Researcher: Which surface does the binder cover? The target is a DUF2732 family protein from Bradyrhizobium, and the design is a 93-residue minibinder.

Target: MPISRLIANIDLTREQEHVLELAFNHALRKLDLVGRSDPLCDLVAKRMIEIHMRGVTDAVALAEMTVREIKVAKD

Starting binder: MSEAELLALGYTPEEALRKMISDTEENIEGLKELIASMEAILVAARAELASGKPSKARRRELRSLISQMEFFRRFDKEFLADEERKLRRLRAQ

Modelled complex:
């Protein structure tokens, strides 16, 4: 599921949307969720958006923080 | 999904192998698309920097964007190589 549809109401440039989508796909890969119809994928997208709204714009930091928070939450 | 997980869901060994091959093929296509997208971003960002037109603030953004895309591209190329090796192994069974 592309994260871009979940961020349509956020004021982002096309470039920023594309970068965020790449960060999301990277996070899914690290969590072994690529190609799965898993509700956890939606949680990953929502968490990444929340981290971004807190002011983290670096895509590498976004992906790593998202992965870490998801792994903690799964416990 | 692993073979063990597929068997637990009721797949036969033959069905599990076919699904693993299909899933791996789809992952490879997706990775190739992501890599191509990152390379397009890199080409455009580098061209904009080379034009000399961007402001000081925009140059900082472009260098950061390039660094981030190079980071993701490296990881995805390694993921792709792993998936291609996995596909060869699965097809040899």
């Amino acid at each position: 599921m592309p994260i871009s549809r979940l961020i349509a109401n956020i004021d982002l440039t096309r470039e920023q949307e594309h970068v965020l989508e790449l960060a999301f796909n990277h996070a899914l890969r690290k969590l072994d969720l690529v190609g799965r119809s898993d509700p956890l994928c939606d949680l990953v997208a929502k968490r990444m958006i929340e981290i971004h709204m807190r002011g983290v714009t670096d895509a590498v930091a976004l992906a790593e923080m998202t992965v870490r928070e998801i792994k903690v939450a799964k416990d | 999904m692993s073979e063990a997980e597929l068997l637990a869901l009721g797949y036969t060994p033959e069905e599990a192998l076919r699904k693993m091959i299909s899933d791996t093929e789809e992952n490879i296509e997706g990775l190739k698309e992501l890599i191509a997208s990152m390379e397009a971003i890199l080409v455009a960002a580098r061209a904009e920097l080379a034009s000399g037109k961007p402001s000081k603030a925009r140059r900082r953004e472009l260098r950061s964007l390039i660094s981030q895309m190079e980071f993701f591209r490296r990881f995805d190329k390694e993921f792709l190589a792993d998936e291609e090796r996995k596909l060869r192994r699965l097809r040899a069974q």

Modeller: The binder's second and third helices lie across a mostly helical face. One stretch of the target runs from E15 to K30, mixing charged and polar side chains with hydrophobic ones such as V19 and L22, and another runs from T57 to A63. All structures and changes in binding here are computed, not measured. Each mutant is compared with the template, the best design up to that point.

Researcher: What does I41F do in the binder's second helix?

Modeller: The calculation favors it, and this mutant becomes the template. I41 rests against the target's H18, while F41 reaches both H18 and E15. The binder's L65 also picks up a contact with target V19. The broader aromatic ring probably covers this part of the target helix more fully.

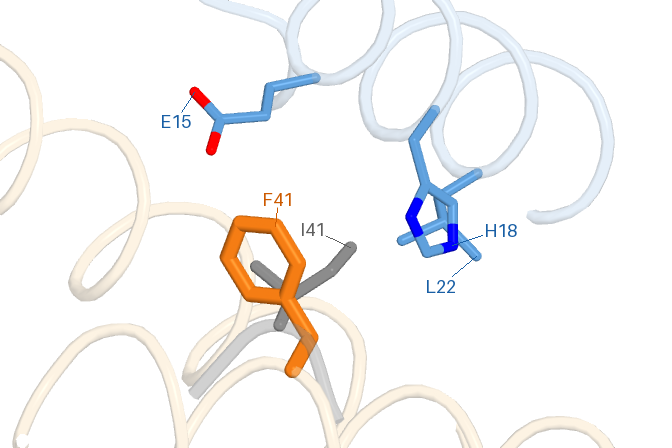
I41F beside target E15, H18 and L22, with the old side chain in gray, the new one in orange and target residues in blue. In every panel, a dashed line is a polar contact in that particular model; some don't hold up in repeat predictions, and the text doesn't count them.

Researcher: And M1P, at the binder's N terminus?

Modeller: The calculation is essentially indifferent, so the template keeps M1. That loop methionine has no lasting contact with the target, and proline only grazes the target's R36, leaving little to gain or lose.

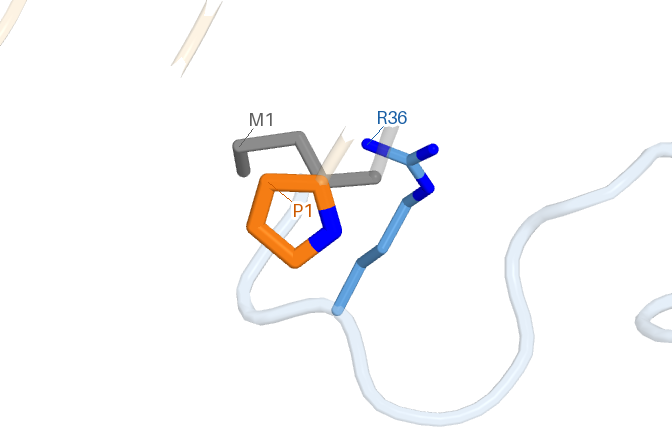
M1P, shown with target R36.

Researcher: What about F41I together with F72T in the third helix?

Modeller: The pair is strongly disfavored. F41 gives way to the isoleucine that already fares worse, and F72 loses a ring that nestles among target L22, A23, H26, A59 and V60. The mutant cannot be placed reliably on the target, so its contacts are unknown. A small, polar threonine seems a poor filler for that largely hydrophobic patch, but this pair cannot tell us its share of the loss.

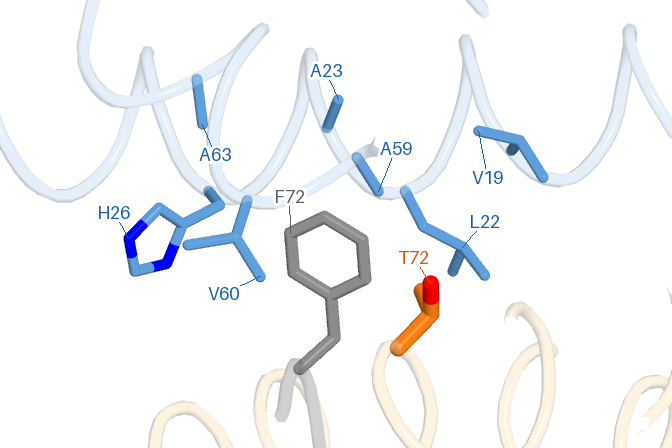
F72T among target V19, L22, A23, H26, A59, V60 and A63.

Researcher: Does a negative charge at the terminus, M1E, make a difference?

Modeller: It is neither favored nor disfavored, and the template stands. Like methionine, the glutamate finds no steady partner, not even the target's positively charged R36. This position appears to lie outside the working interface.

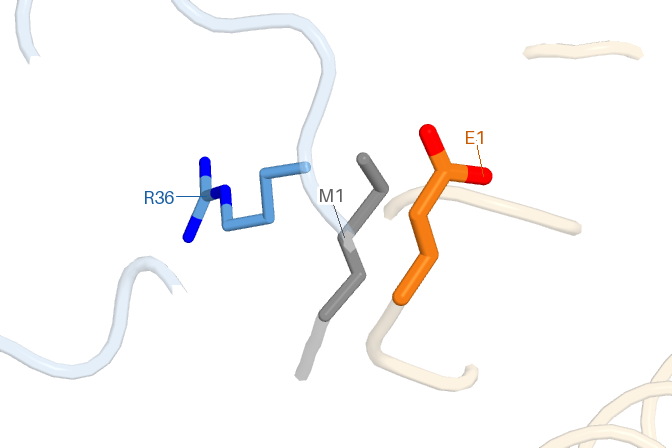
M1E, shown with target R36.

Researcher: How does R58H fare in the third helix?

Modeller: It is heavily disfavored by the calculation. R58 forms a salt bridge with the target's E15, and with histidine there is no dependable model of the complex. Histidine is shorter and mostly uncharged at neutral pH, so it probably supplies neither the reach nor the charge for that pairing.

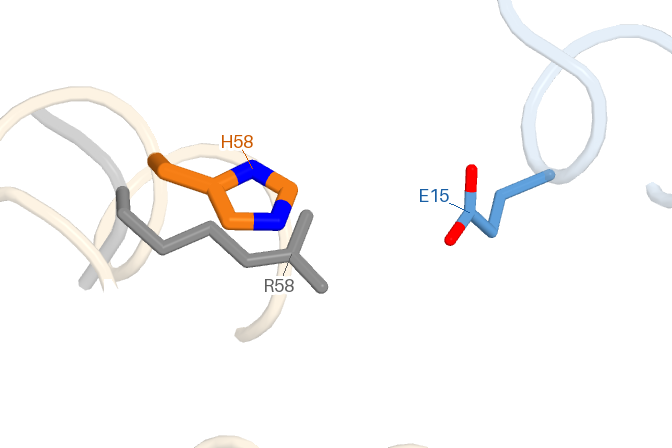
R58H next to target E15.

Researcher: And Q68R, farther along that helix?

Modeller: That is strongly disfavored too. Q68 lies against target D58 and V60 and makes a hydrogen bond to the backbone of A59. The arginine mutant's position on the target is uncertain. A backbone partner has little freedom to adjust, so a longer, charged side chain may fail to reproduce the glutamine's geometry, even with the acidic D58 nearby.

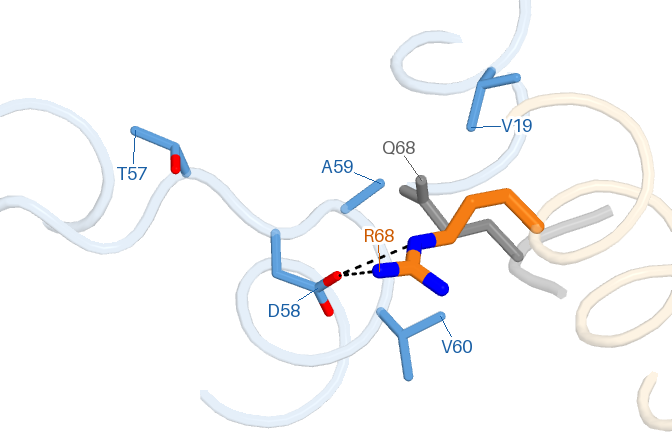
Q68R with target V19, T57, D58, A59 and V60.

Researcher: What happens with E5L in the first helix?

Modeller: The calculation disfavors it, so E5 stays. The glutamate brushes the target's R36, whereas leucine makes no consistent contact, and the binder's L65 loses touch with target V19. A weak attraction between opposite charges may be lost, though so marginal a contact is only a partial explanation.

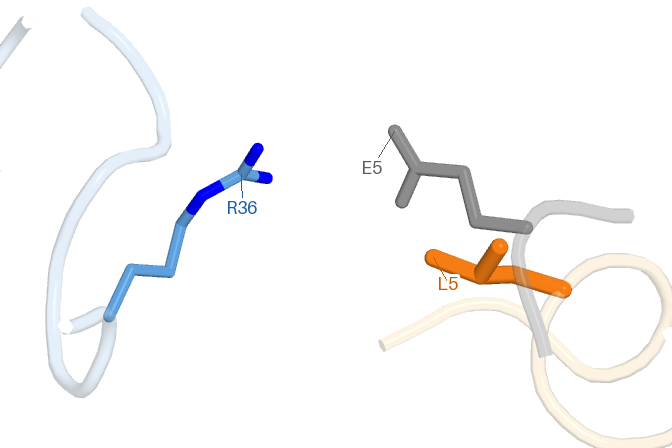
E5L, shown with target R36.

Researcher: Suppose binder position 72 changes alone and stays hydrophobic, with F72I?

Modeller: That is disfavored by a wide margin. The phenylalanine spans both stretches of the target, from L22, A23 and H26 across to A59 and V60, while isoleucine yields no trustworthy bound arrangement. Hydrophobicity alone is apparently insufficient, and the site seems to need the length and flat shape of the ring.

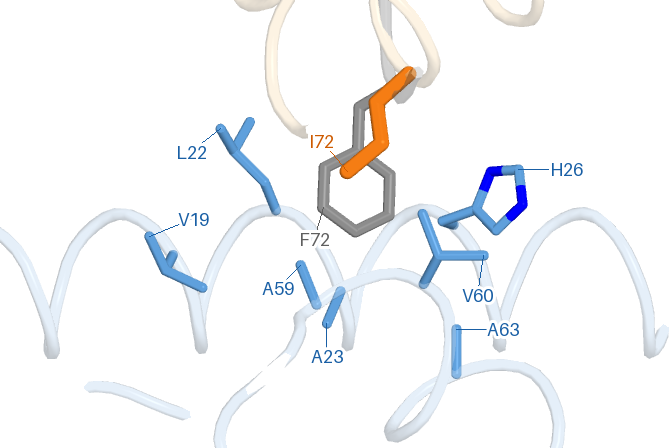
F72I among target V19, L22, A23, H26, A59, V60 and A63.

Researcher: What about L34D, in the second helix?

Modeller: It is strongly favored by the calculation and joins F41 in the template. Leucine simply leans on the target's L22. Aspartate keeps that contact and adds a hydrogen bond to N25 and a salt bridge with R29. Elsewhere, the binder's S37 gains a hydrogen bond to target H18 and its M69 meets the same histidine, although its L65 lets go of target V19. The likely lesson is that position 34 sits where hydrophobic surface meets polar side chains, which a carboxylate can engage and leucine cannot.

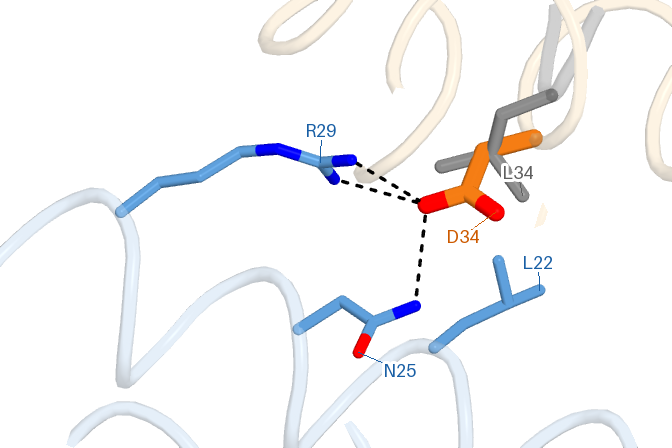
L34D beside target L22, N25 and R29.

Researcher: On that template, how does F72Q do?

Modeller: The calculation strongly disfavors it. Here F72 touches target L22, A23, H26, A59, V60 and A63, and the glutamine mutant has no reliable placement. A flexible polar amide presumably replaces that packing poorly. Along with the threonine and isoleucine mutants, this points to a need for a large aromatic side chain.

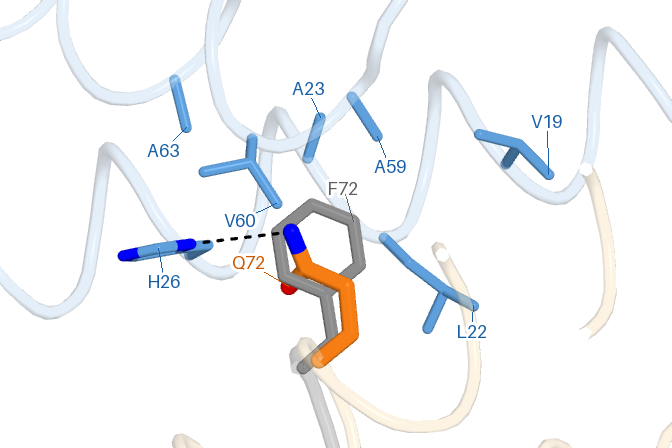
F72Q among target V19, L22, A23, H26, A59, V60 and A63.

Researcher: And the neighboring mutations Q68H and M69L together?

Modeller: They are disfavored, and neither is kept. H68 touches target V19 and A59 and hydrogen-bonds to D58, but lacks glutamine's bond to the A59 backbone. M69 lies across target H18, V19 and L22, whereas L69 only skims H18 and L22. The binder's F41 gains contact with target H18, but its D34 slips off L22 and its E48 comes near the similarly charged E15. Either the altered hydrogen bonding or the looser packing could account for the result.

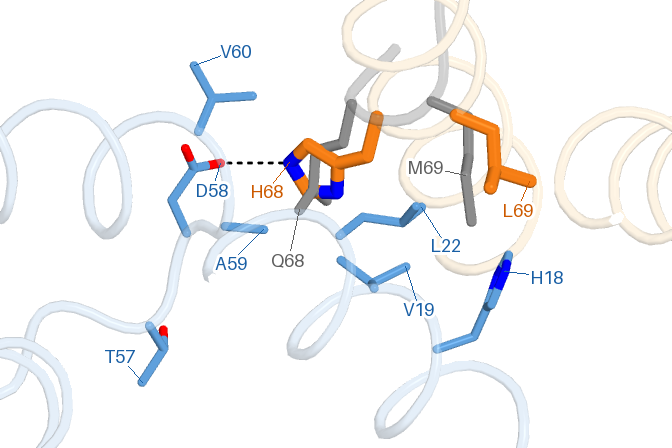
Q68H and M69L with target H18, V19, L22, D58, A59 and V60.

Researcher: What of Q68L with D76E, both in the third helix?

Modeller: This combination is sharply disfavored. In the template, Q68 bonds to the target's A59 backbone and D76 forms a salt bridge with target R29. The mutant complex is too uncertain to read contacts from. Leucine's side chain cannot hydrogen-bond, and glutamate carries the same charge farther out, so both interactions could suffer, but their effects cannot be separated.

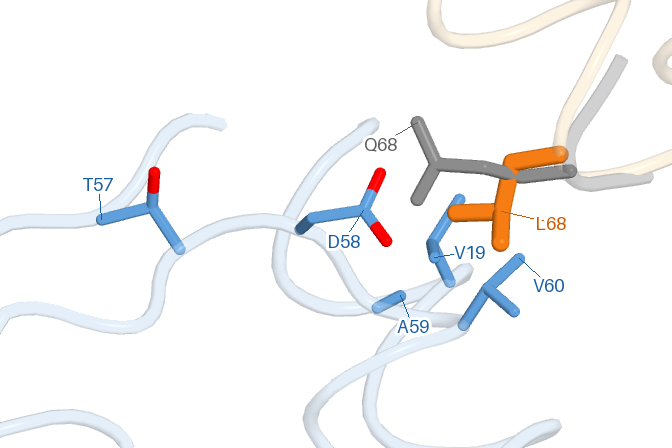
Q68L with target V19, T57, D58, A59 and V60.

Researcher: How does L65E come out?

Modeller: Strongly disfavored, so leucine stays. L65, in the third helix, sits against the target's E15, and the mutant gives no convincing docked structure. Glutamate would put one negative charge beside another, which plausibly causes repulsion while sacrificing nonpolar packing. By contrast, the acid at binder position 34 has an arginine to pair with.

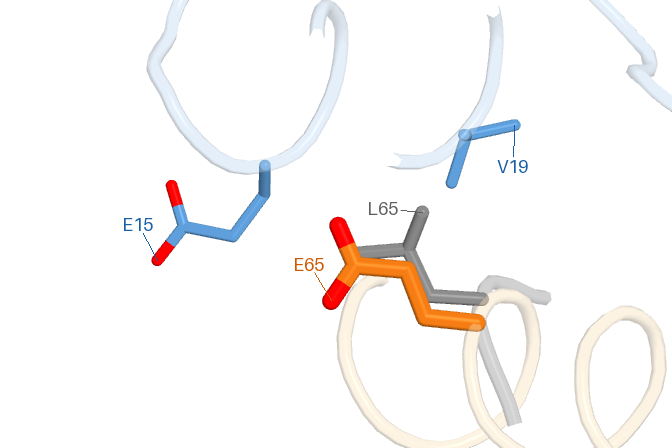
L65E near target E15 and V19.

Researcher: What if two second-helix side chains shrink, with L31A and M38A?

Modeller: The calculation favors the pair, and both enter the template. L31 presses against target R29 and M38 against L22. Afterward, A31 only grazes R29, and A38 lightly touches H18 and L22. Meanwhile, the backbone of the binder's G30 gains a hydrogen bond to R29. Smaller side chains may let the helix or the arginine settle more comfortably, but that is an inference, and neither mutation can take the credit alone.

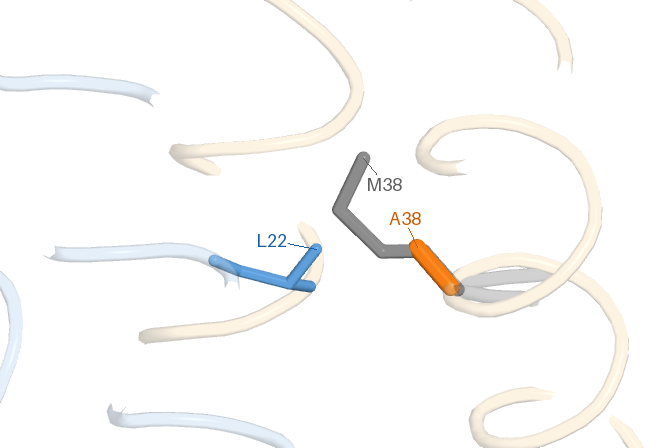
M38A beside target L22.

Researcher: And D34L combined with F75L?

Modeller: That mutant is strongly disfavored. L34 touches target L22 and N25, but the hydrogen bond to N25 and the salt bridge with R29 are gone. In the third helix, F75 covers target H26 and K30, while L75 reaches only H26. The binder's G30 also loses its bond to R29, and its Q68 draws away from target D58 and V60. The earlier L34D result suggests that removing the aspartate matters, while the effect of F75L itself is unresolved.

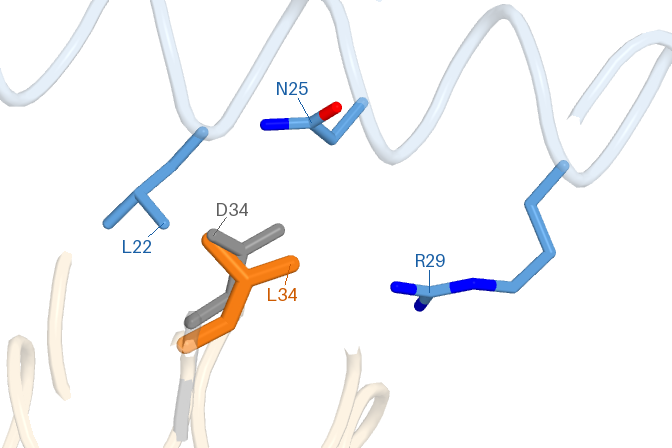
D34L beside target L22, N25 and R29.

Researcher: What does D34N do by itself?

Modeller: The calculation disfavors it heavily, and D34 is retained. Asparagine still touches the target's L22 but makes neither the R29 salt bridge nor the N25 hydrogen bond. Elsewhere, binder F41 gains contact with target H18, and binder F72 loses contact with target V19. Because asparagine is nearly the same size as aspartate, the negative charge looks like the feature that both it and leucine are missing.

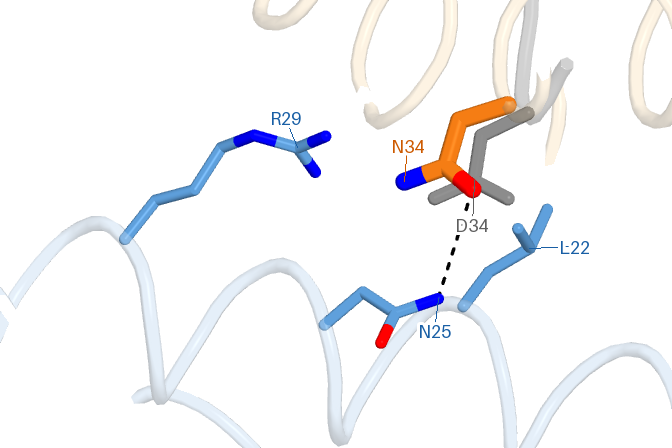
D34N beside target L22, N25 and R29.

Researcher: How about A31R in the second helix with E61T in the third?

Modeller: Together they are strongly disfavored, leaving the template unchanged. A31 lies just within reach of target R29, and E61 is close to the like-charged target E15. No reliable complex emerges for the mutant. Threonine might be expected to ease one repulsion, while arginine could introduce another and crowd R29, but neither mutation is seen alone.

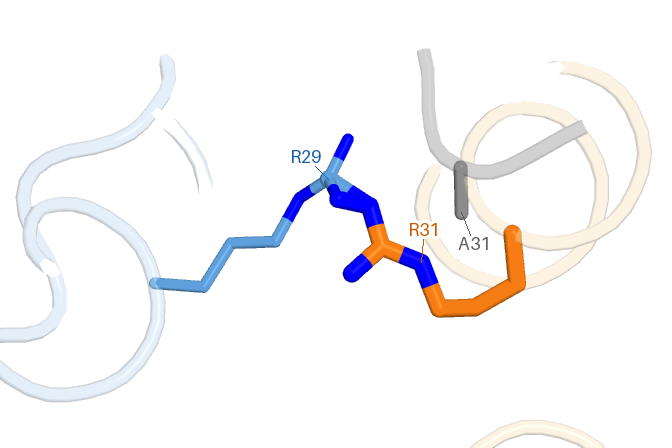
A31R next to target R29.

Researcher: Which design comes out best overall?

Modeller: The one carrying L31A, L34D, M38A and I41F. Its predicted binding is far better than that of the starting design, and its interface is modelled with confidence.

Final binder: MSEAELLALGYTPEEALRKMISDTEENIEGAKEDIASAEAFLVAARAELASGKPSKARRRELRSLISQMEFFRRFDKEFLADEERKLRRLRAQ

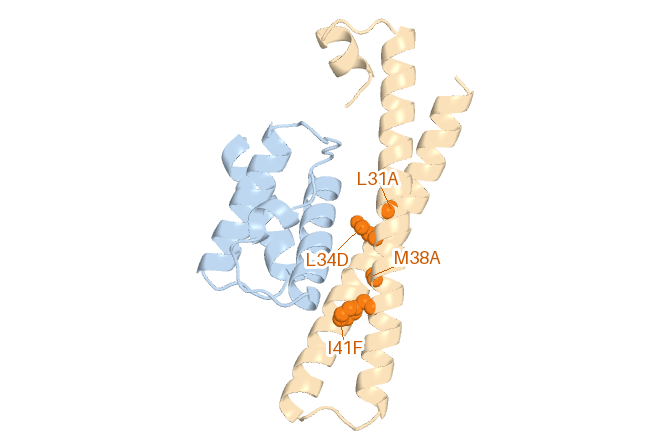
The whole final complex, with the target in pale blue, the binder in pale orange and side chains that differ from the start as orange spheres.

Researcher: So what does this target want from a binder?

Modeller: The predictions favor an aromatic anchor surrounded by well-matched polar contacts. Binder F72 fills the patch around target L22, A23, H26, A59 and V60, and binder Q68 bonds to the A59 backbone beside it. The target's R29 and N25 are best met by a negatively charged aspartate at binder position 34. Around target E15, the preferred binder residues are a positive arginine at 58, a nonpolar leucine at 65 and an aromatic phenylalanine at 41. Alanines at 31 and 38 are favored as a pair. The binder's M69, F75 and D76 also make contacts that seem worth keeping, though the evidence comes only from double mutants.

On the binder, the predictions argue against giving up the ring at 72, replacing the glutamine at 68, neutralizing 34 or 58, or putting leucine at 5. They also caution against adding an acid beside target E15 and, less certainly, a bulky positive residue beside target R29.